# Substitutions in a nanobody directed at a DUF3718 domain-containing protein

The target is a DUF3718 domain-containing protein from Gammaproteobacteria.

Target sequence: MKPLNLCFVILFFSLPIMANEFSQANKLSKTPGFDKIKLTYEKCVLTKGVRFAKVSTLSETIKFAPLACKRELLAIRKFFLHSAFKQAVIIELVDSIRAGVEIDLINTVYKERLKYVK

Starting nanobody, numbered sequentially along the chain: QVQLVESGGGLVQAGGSLRLSCAASGIIFIVPGMGWYRQAPGKERELVAGIFRKSGITYYADSVKGRFTISRDNAKNTVYLQMNSLKPEDTAVYYCAAHSLGRKPTTYWGQGTQVTVSS

The two are predicted to dock like this:
């Protein structure tokens, strides 16, 4: 039985040492496992958002739903820490993903509230 | 989500200079990287230069290194490509691009601007 962790580590280090971080970031959508980690975070935030909206104000929901998913966001950061990206790039990439998911959260919560305005 | 408008292309003699601009609008904080690609007739589109919006970390293709400079003005949401010492081989349509890692990873493209370098 071959160790799964060793194969994963070898694959991770065998990813081409990209000539540049810009090109590597552009190709992340094709990297196995990344979509799953990103989807896990997104699903957590939107699910918490819908649930919190039932018992909280709008501003509380938008503030606290992402905080309840901090572990899932850290998993995305951890994925990038095993890459060749510079630290400043990792911060920037994680921030862009968080911001995109938080836009989706806001839209989802407002859509739910609009159902009850009529 | 993100709209890109290029300007600054044109016709120039070999050894000359041009400056391309790319103004971005929309939800720009979801695009960590912007850059310039070029496509000559019959060739594949290639990355020329790229920049990360917040960190300012840059990349250059080997064929343009030392001649081209990418820069940004975040107050104007604009990225520039200063092209010096132009060669006929630099003749191409230049495209501004912005890369998103959102729910559906997406590359946003400008319409392109022609750069022609005559001998």
């Amino acid at each position: 039985m071959k160790p799964l962790n060793l194969c994963f580590v070898i694959l991770f280090f065998s990813l081409p040492i990209m000539a540049n971080e810009f090109s590597q970031a552009n190709k992340l959508s094709k990297t196995p496992g990344f979509d799953k980690i990103k989807l896990t975070y997104e699903k957590c935030v939107l699910t918490k958002g819908v649930r919190f909206a039932k018992v909280s104000t709008l501003s509380e929901t938008i503030k606290f739903a992402p905080l309840a998913c901090k572990r899932e966001l850290l998993a995305i950061r951890k994925f990038f820490l095993h890459s060749a990206f510079k630290q400043a790039v990792i911060i920037e990439l994680v921030d862009s993903i968080r911001a995109g998911v938080e836009i989706d959260l806001i839209n989802t919560v407002y859509k739910e509230r609009l159902k009850y305005v009529k | 989500q993100v709209q890109l408008v290029e300007s600054g292309g044109g016709l120039v003699q070999a050894g000359g200079s041009l400056r391309l601009s790319c103004a971005a609008s929309g939800i720009i904080f979801i695009v960590p990287g912007m850059g310039w690609y070029r496509q000559a007739p019959g060739k594949e589109r290639e990355l020329v230069a790229g920049i990360f919006r917040k960190s300012g970390i840059t990349y250059y293709a080997d064929s343009v290194k030392g001649r081209f400079t990418i820069s940004r003005d975040n107050a104007k949401n604009t990225v520039y490509l200063q092209m010096n010492s132009l060669k006929p081989e630099d003749t191409a349509v230049y495209y501004c691009a912005a890369h998103s890692l959102g729910r559906k990873p997406t590359t946003y493209w400008g319409q392109g601007t022609q750069v022609t370098v005559s001998s």

All structures and binding outcomes below are computational estimates, and none has been measured.

## P32D

Binder Pro32, in CDR1, rests against target Leu93 and Ser96. In the P32D variant, predicted recognition of the target is poorer than in the parent sequence. The complex cannot be modelled reliably, perhaps because a carboxylate is costly to bury beside a leucine.

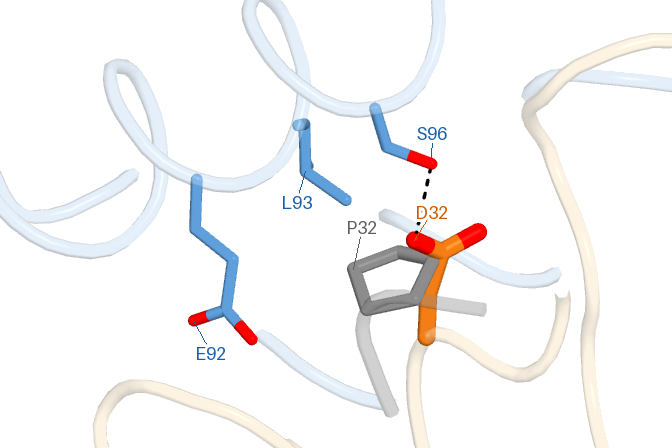
P32D near target Glu92, Leu93 and Ser96, with the old side chain in gray, the new one in orange and target residues in blue. Each close-up shows one of several predicted models, with close polar atoms joined by dashes; some don't hold up in repeat predictions, and the text doesn't count them.

## I30E

Binder Ile30, in CDR1, grazes target Ser96, Gly100 and Ile103. The I30E variant is expected to bind about as well as the parent sequence and is not retained. Glu30 lies against target Gly100. Elsewhere, gains and losses may offset each other: binder Arg103 adds a backbone hydrogen bond to target Lys38, while binder Lys54 loses its salt bridge to target Asp95.

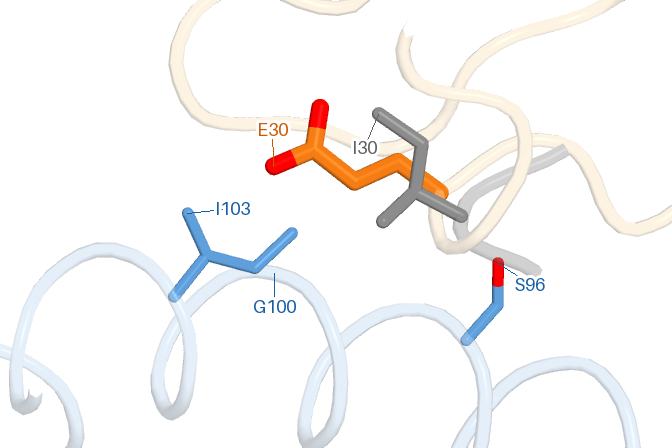
I30E with target Ser96, Gly100 and Ile103.

## T107S

Binder Thr107, in CDR3, makes only glancing contact with target Asn26. Computationally, the binder carrying T107S binds comparably to the parent sequence, which stays in place. Ser107 brushes target Asn26 and Lys30, suggesting that the missing methyl group matters little at this peripheral position.

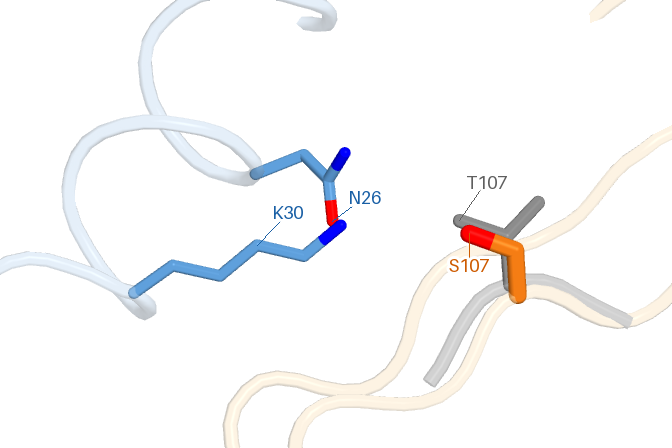
T107S with target Asn26 and Lys30.

## Y59K

Binder Tyr59, in CDR2, lies against Asn20 in a target loop. The Y59K variant's predicted affinity falls below that of the parent sequence. Lys59 forms a salt bridge with target Glu21, and a backbone hydrogen bond to target Lys38 passes from binder Leu101 to Arg103. The new ion pair apparently does not repay the loss of the aromatic ring.

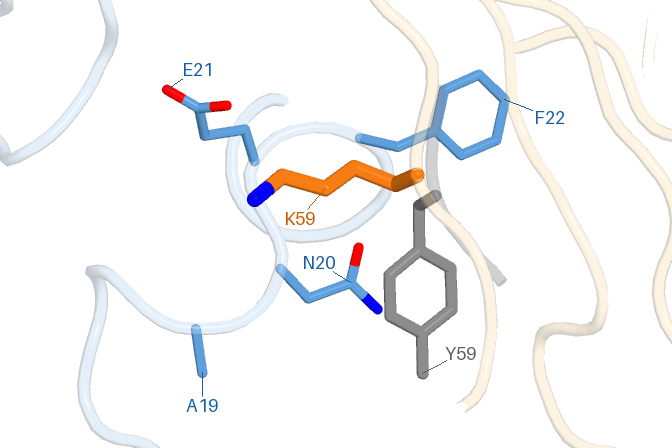
Y59K with target Ala19, Asn20, Glu21 and Phe22.

## S55D

Binder Ser55, in CDR2, hydrogen-bonds to target Glu92 through both backbone and side chain. Predicted recognition by the S55D variant is far poorer than by the parent sequence. No dependable binding arrangement emerges, probably because aspartate replaces a hydrogen-bond donor with a charge that repels the glutamate.

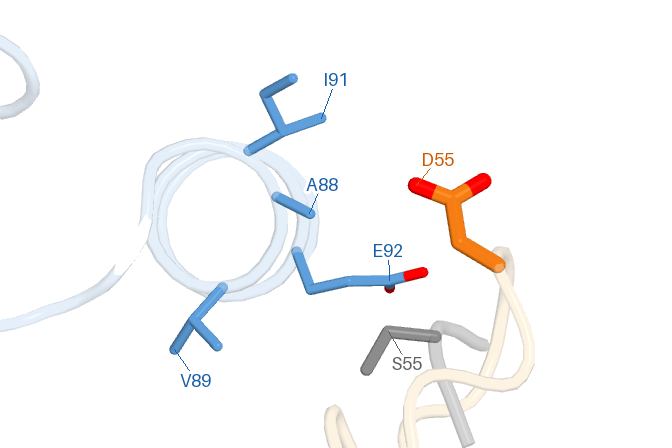
S55D with target Ala88, Val89, Ile91 and Glu92.

## P32Y

This substitution puts a large aromatic side chain in place of binder Pro32, which touches target Leu93 and Ser96. The P32Y variant is predicted to bind more avidly than the parent sequence and replaces it.

Tyr32 has no consistent target contact in this model, but its surroundings shift. Binder Ile28 reaches target Ile103, binder Phe52 meets target Glu92, and binder Arg53 forms a salt bridge with target Asp95. Meanwhile, binder Phe29 leaves target Ala99 and Ile103. The benefit may be indirect, since removing a proline can change how a loop sits.

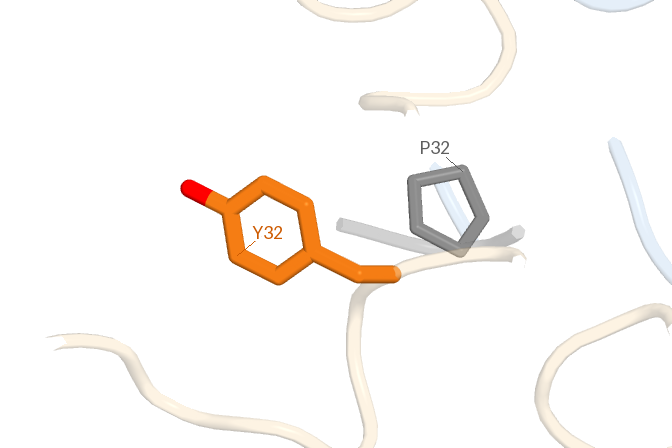
P32Y, with the earlier binder superimposed on the new pose and no target residue close enough to draw.

## R103K

Binder Arg103, in CDR3, now lies along target Ser96, Ile97 and Gly100 and makes a backbone hydrogen bond to target Lys38. In the calculations, the binder carrying R103K binds very unfavorably compared with the parent sequence. Its placement becomes uncertain. Positive charge alone seems insufficient, and arginine's reach and flat guanidinium group may matter.

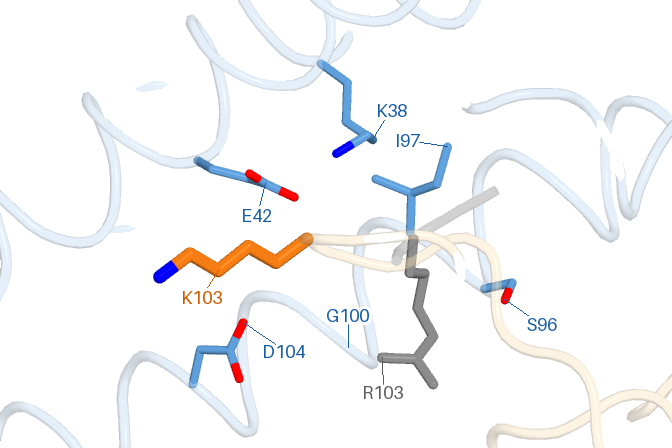
R103K superimposed on the parent pose, with target residues including Lys38, Ser96, Ile97 and Gly100.

## R103D

Here a short acidic residue replaces the same binder arginine, which spans target Lys38, Ser96, Ile97 and Gly100. The R103D variant's predicted affinity sinks far below that of the parent sequence. Modelling yields no trustworthy complex. Aspartate probably cannot cover the same surface, and it brings negative charge near target Glu42.

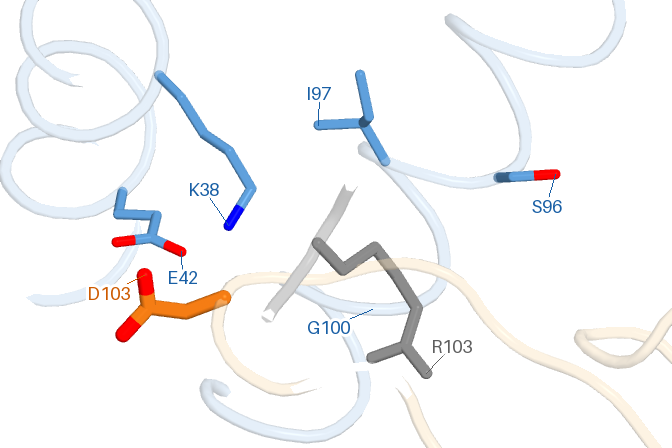
R103D with target Lys38, Glu42, Ser96, Ile97 and Gly100.

## F52V

Binder Phe52, in CDR2, contacts target Phe22, Ala25, Val89 and Glu92. In the F52V variant, modelled recognition is much poorer than in the parent sequence. The binder finds no well-defined position. Valine is hydrophobic but probably too small to bridge these two helical stretches of the target.

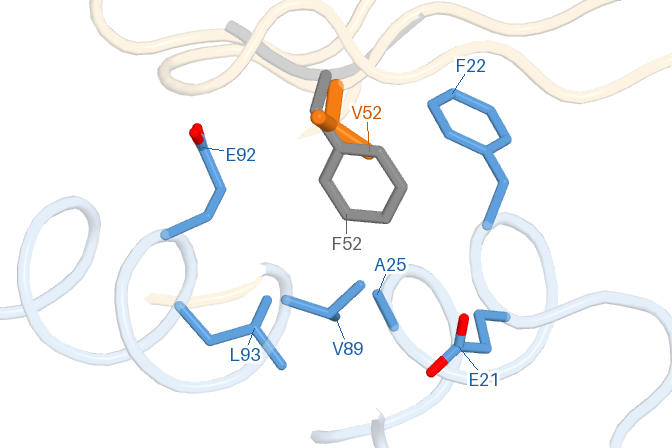
F52V superimposed on the parent pose, with target residues including Phe22, Ala25, Val89 and Glu92.

## I57S

Binder Ile57, in CDR2, sits against target Ala88 and Val89. The I57S variant is expected to bind far less avidly than the parent sequence. Its docking is unresolved, plausibly because a small polar side chain leaves this nonpolar patch uncovered.

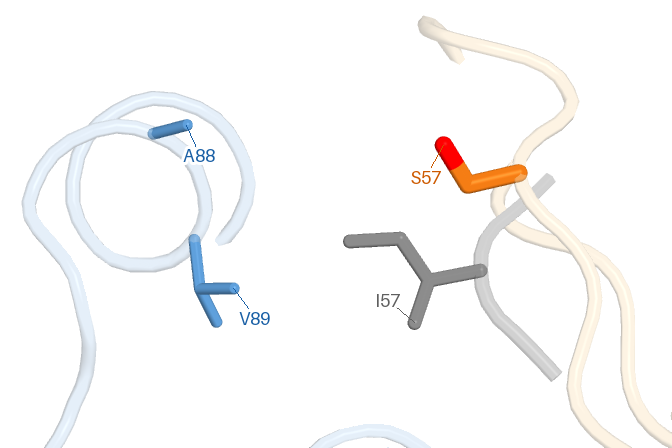
I57S with target Ala88 and Val89.

## I28R

Binder Ile28, in CDR1, touches target Ile103. Computationally, the binder carrying I28R binds comparably to the parent sequence and is not carried forward. Arg28 keeps the contact, presumably through its aliphatic stem. Elsewhere, binder Tyr59 gains contact with target Phe22, and binder His99 loses a hydrogen bond to target Asn26.

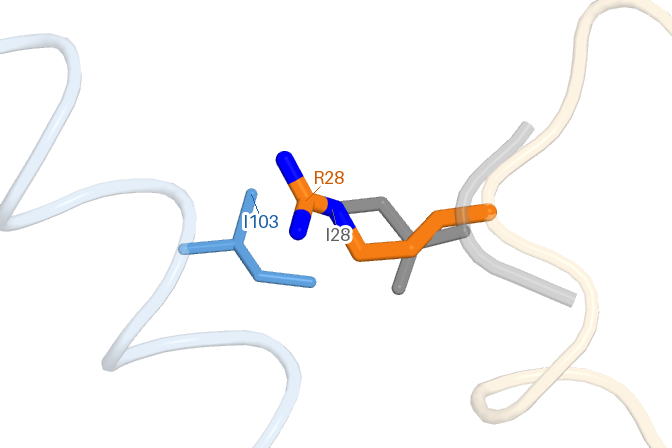
I28R with target Ile103.

## G102E

Binder Gly102, in CDR3, lightly touches target Ala25, Leu28, Phe34 and Lys38. The G102E variant's predicted affinity drops far below that of the parent sequence. No convincing complex forms in the model. Glutamate may crowd this largely nonpolar site or disfavor a backbone conformation that glycine allows.

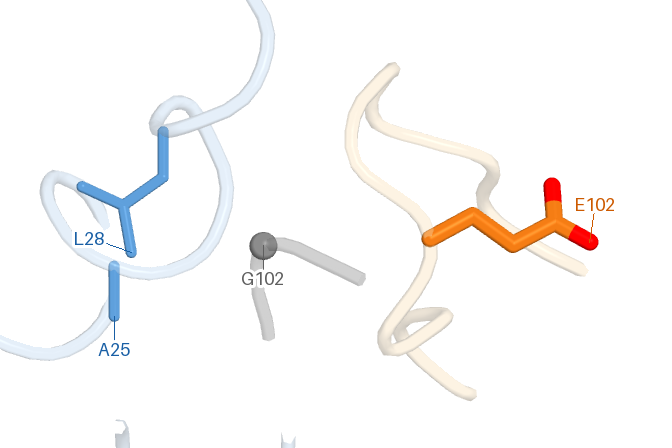
G102E superimposed on the parent pose, with target Ala25 and Leu28.

## H99M

Binder His99, in CDR3, contacts target Phe22 and Asn26 and hydrogen-bonds to the latter. Predicted recognition by the H99M variant is far poorer than by the parent sequence. The binding geometry is left uncertain. Methionine offers neither a ring nor a comparable hydrogen-bonding group, and either loss could contribute.

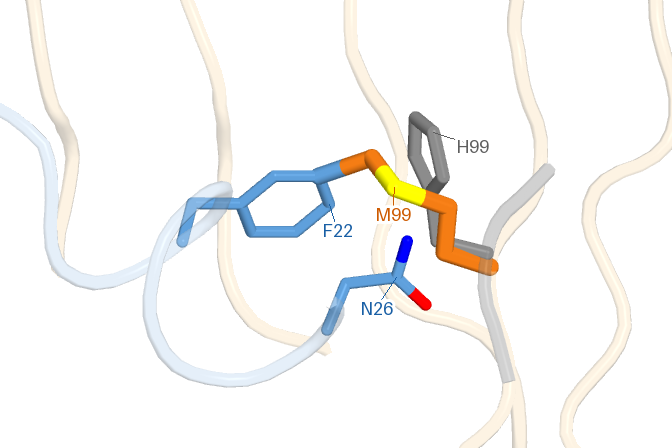
H99M with target Phe22 and Asn26.

## K54R

Binder Lys54, in CDR2, makes a backbone hydrogen bond to target Glu92 and a salt bridge to target Asp95. The K54R variant is predicted to bind much less avidly than the parent sequence. Arg54 preserves both interactions, although binder Arg103 loses its backbone hydrogen bond to target Lys38. The contacts do not readily explain so large a decline.

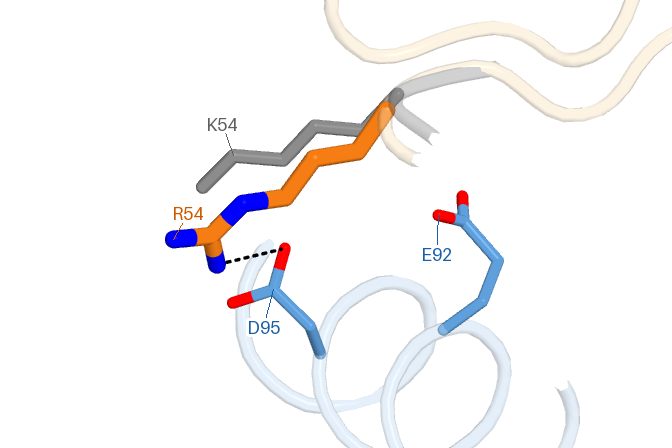
K54R with target Glu92 and Asp95.

## P105Q

Binder Pro105, in CDR3, only skims target Ser29. Computationally, the binder carrying P105Q binds favorably compared with the parent sequence and becomes the new parent.

Gln105 hydrogen-bonds to the backbone of target Ala25, Leu28 and Ser29 and to the Ser29 side chain, and it rests against Leu28. Binder Leu101 also gains a backbone hydrogen bond to target Lys38 and contact with target Ile97. Glutamine's amide can both donate and accept hydrogen bonds, which proline's ring cannot. This probably outweighs a new close approach between binder Arg53 and the like-charged target Arg98.

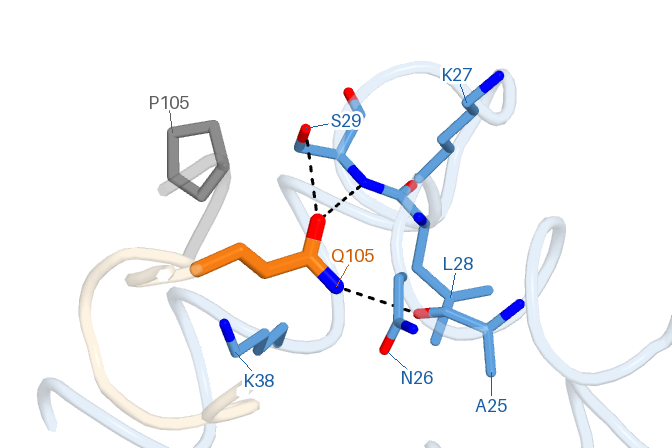
P105Q with target residues including Ala25, Leu28 and Ser29.

## L101S

Binder Leu101, in CDR3, contacts target Ile97 and makes a backbone hydrogen bond to target Lys38. The L101S variant's computed affinity falls far below that of the parent sequence. The model no longer places the binder reliably. Serine could in principle keep the backbone bond, so lost hydrophobic bulk is the likelier cause.

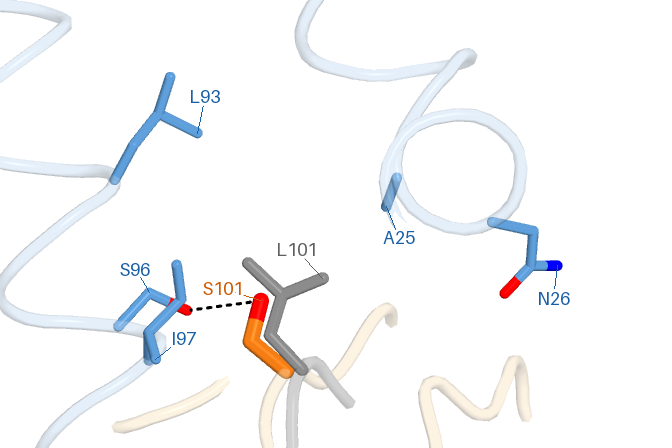
L101S with target Ala25, Asn26, Leu93, Ser96 and Ile97.

## R103T

In the current parent, binder Arg103 lies against target Asp104. In the R103T variant, predicted recognition is poorer than in the parent sequence. Thr103 contacts target Gly100 instead, and it presumably lacks the length and charge to engage the aspartate. All three replacements at this position thus point to a preference for arginine.

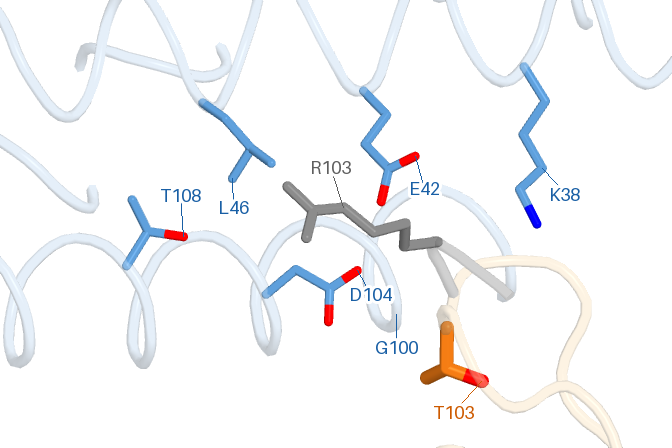
R103T with target residues including Lys38, Glu42, Gly100 and Asp104.

## F29S

Binder Phe29, in CDR1, has no persistent target contact in the current parent. The F29S variant is predicted to bind far more avidly than the parent sequence and is retained.

Ser29 only grazes target Asp95, Ser96 and Ala99. However, binder Ile30 gains a backbone hydrogen bond to target Ser96 and contact with target Ala99, and binder Ile27 takes over from Ile28 against target Ile103. Binder Arg53 loses its salt bridge to target Asp95 and its contact with Ser96. Removing a bulky, unengaged ring may let CDR1 settle more closely along the target helix.

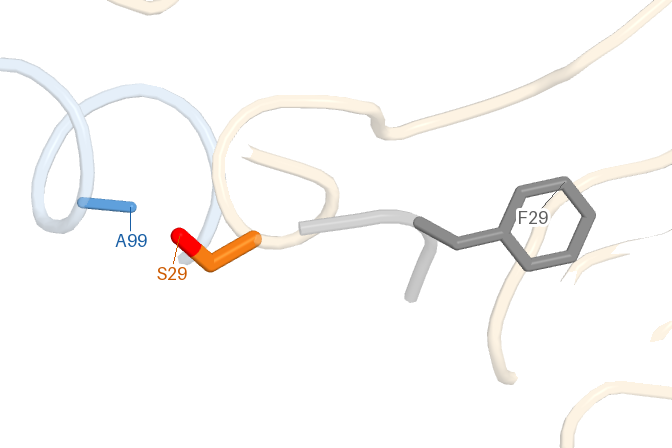
F29S, with the earlier binder superimposed on the new pose and target Ala99 shown.

## Final sequence and interface preferences

The best design combines P32Y, P105Q and F29S. Its interface is modelled with confidence, and it is predicted to bind far better than the starting nanobody.

Final sequence: QVQLVESGGGLVQAGGSLRLSCAASGIISIVYGMGWYRQAPGKERELVAGIFRKSGITYYADSVKGRFTISRDNAKNTVYLQMNSLKPEDTAVYYCAAHSLGRKQTTYWGQGTQVTVSS

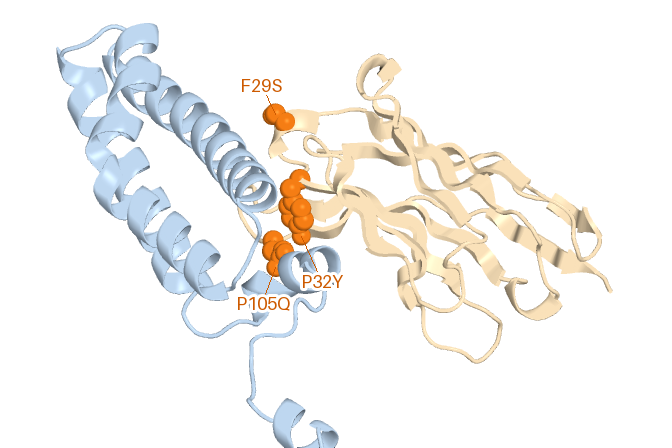
The final complex, with the target in pale blue, the binder in pale orange and the substituted side chains as orange spheres.

The predictions favor a binder that covers the target's nonpolar helical surfaces and hydrogen-bonds to the polar groups around them. Binder Phe52 supplies an aromatic ring against target Phe22, Ala25 and Val89, while binder Leu101 supplies aliphatic bulk against target Leu28, Phe34, Leu93 and Ile97. In the final model, binder Tyr32 also reaches target Ala25, Leu93 and Ser96. Binder Tyr59 is preferred to lysine beside target Asn20, and binder Ile57 to serine, although Ile57 has no steady contact in the final model.

Among polar interactions, target Asn26 hydrogen-bonds with binder Tyr32, framework Tyr37 and His99, and the target backbone from Ala25 to Ser29 suits the amide of binder Gln105. Target Glu92 is held by the backbone of binder residues 53 to 55 and by the Ser55 hydroxyl. Two basic binder residues form salt bridges, Lys54 with target Asp95 and Arg103 with target Asp104.

In the binder, the predictions favor a small serine at position 29 and glycine at 102, and they tolerate the changes tried at 28, 30 and 107. They disfavor acidic residues at 32, 55, 102 and 103, smaller side chains at 52, 57 and 101, methionine at 99, and even exchanges between lysine and arginine at 54 and 103.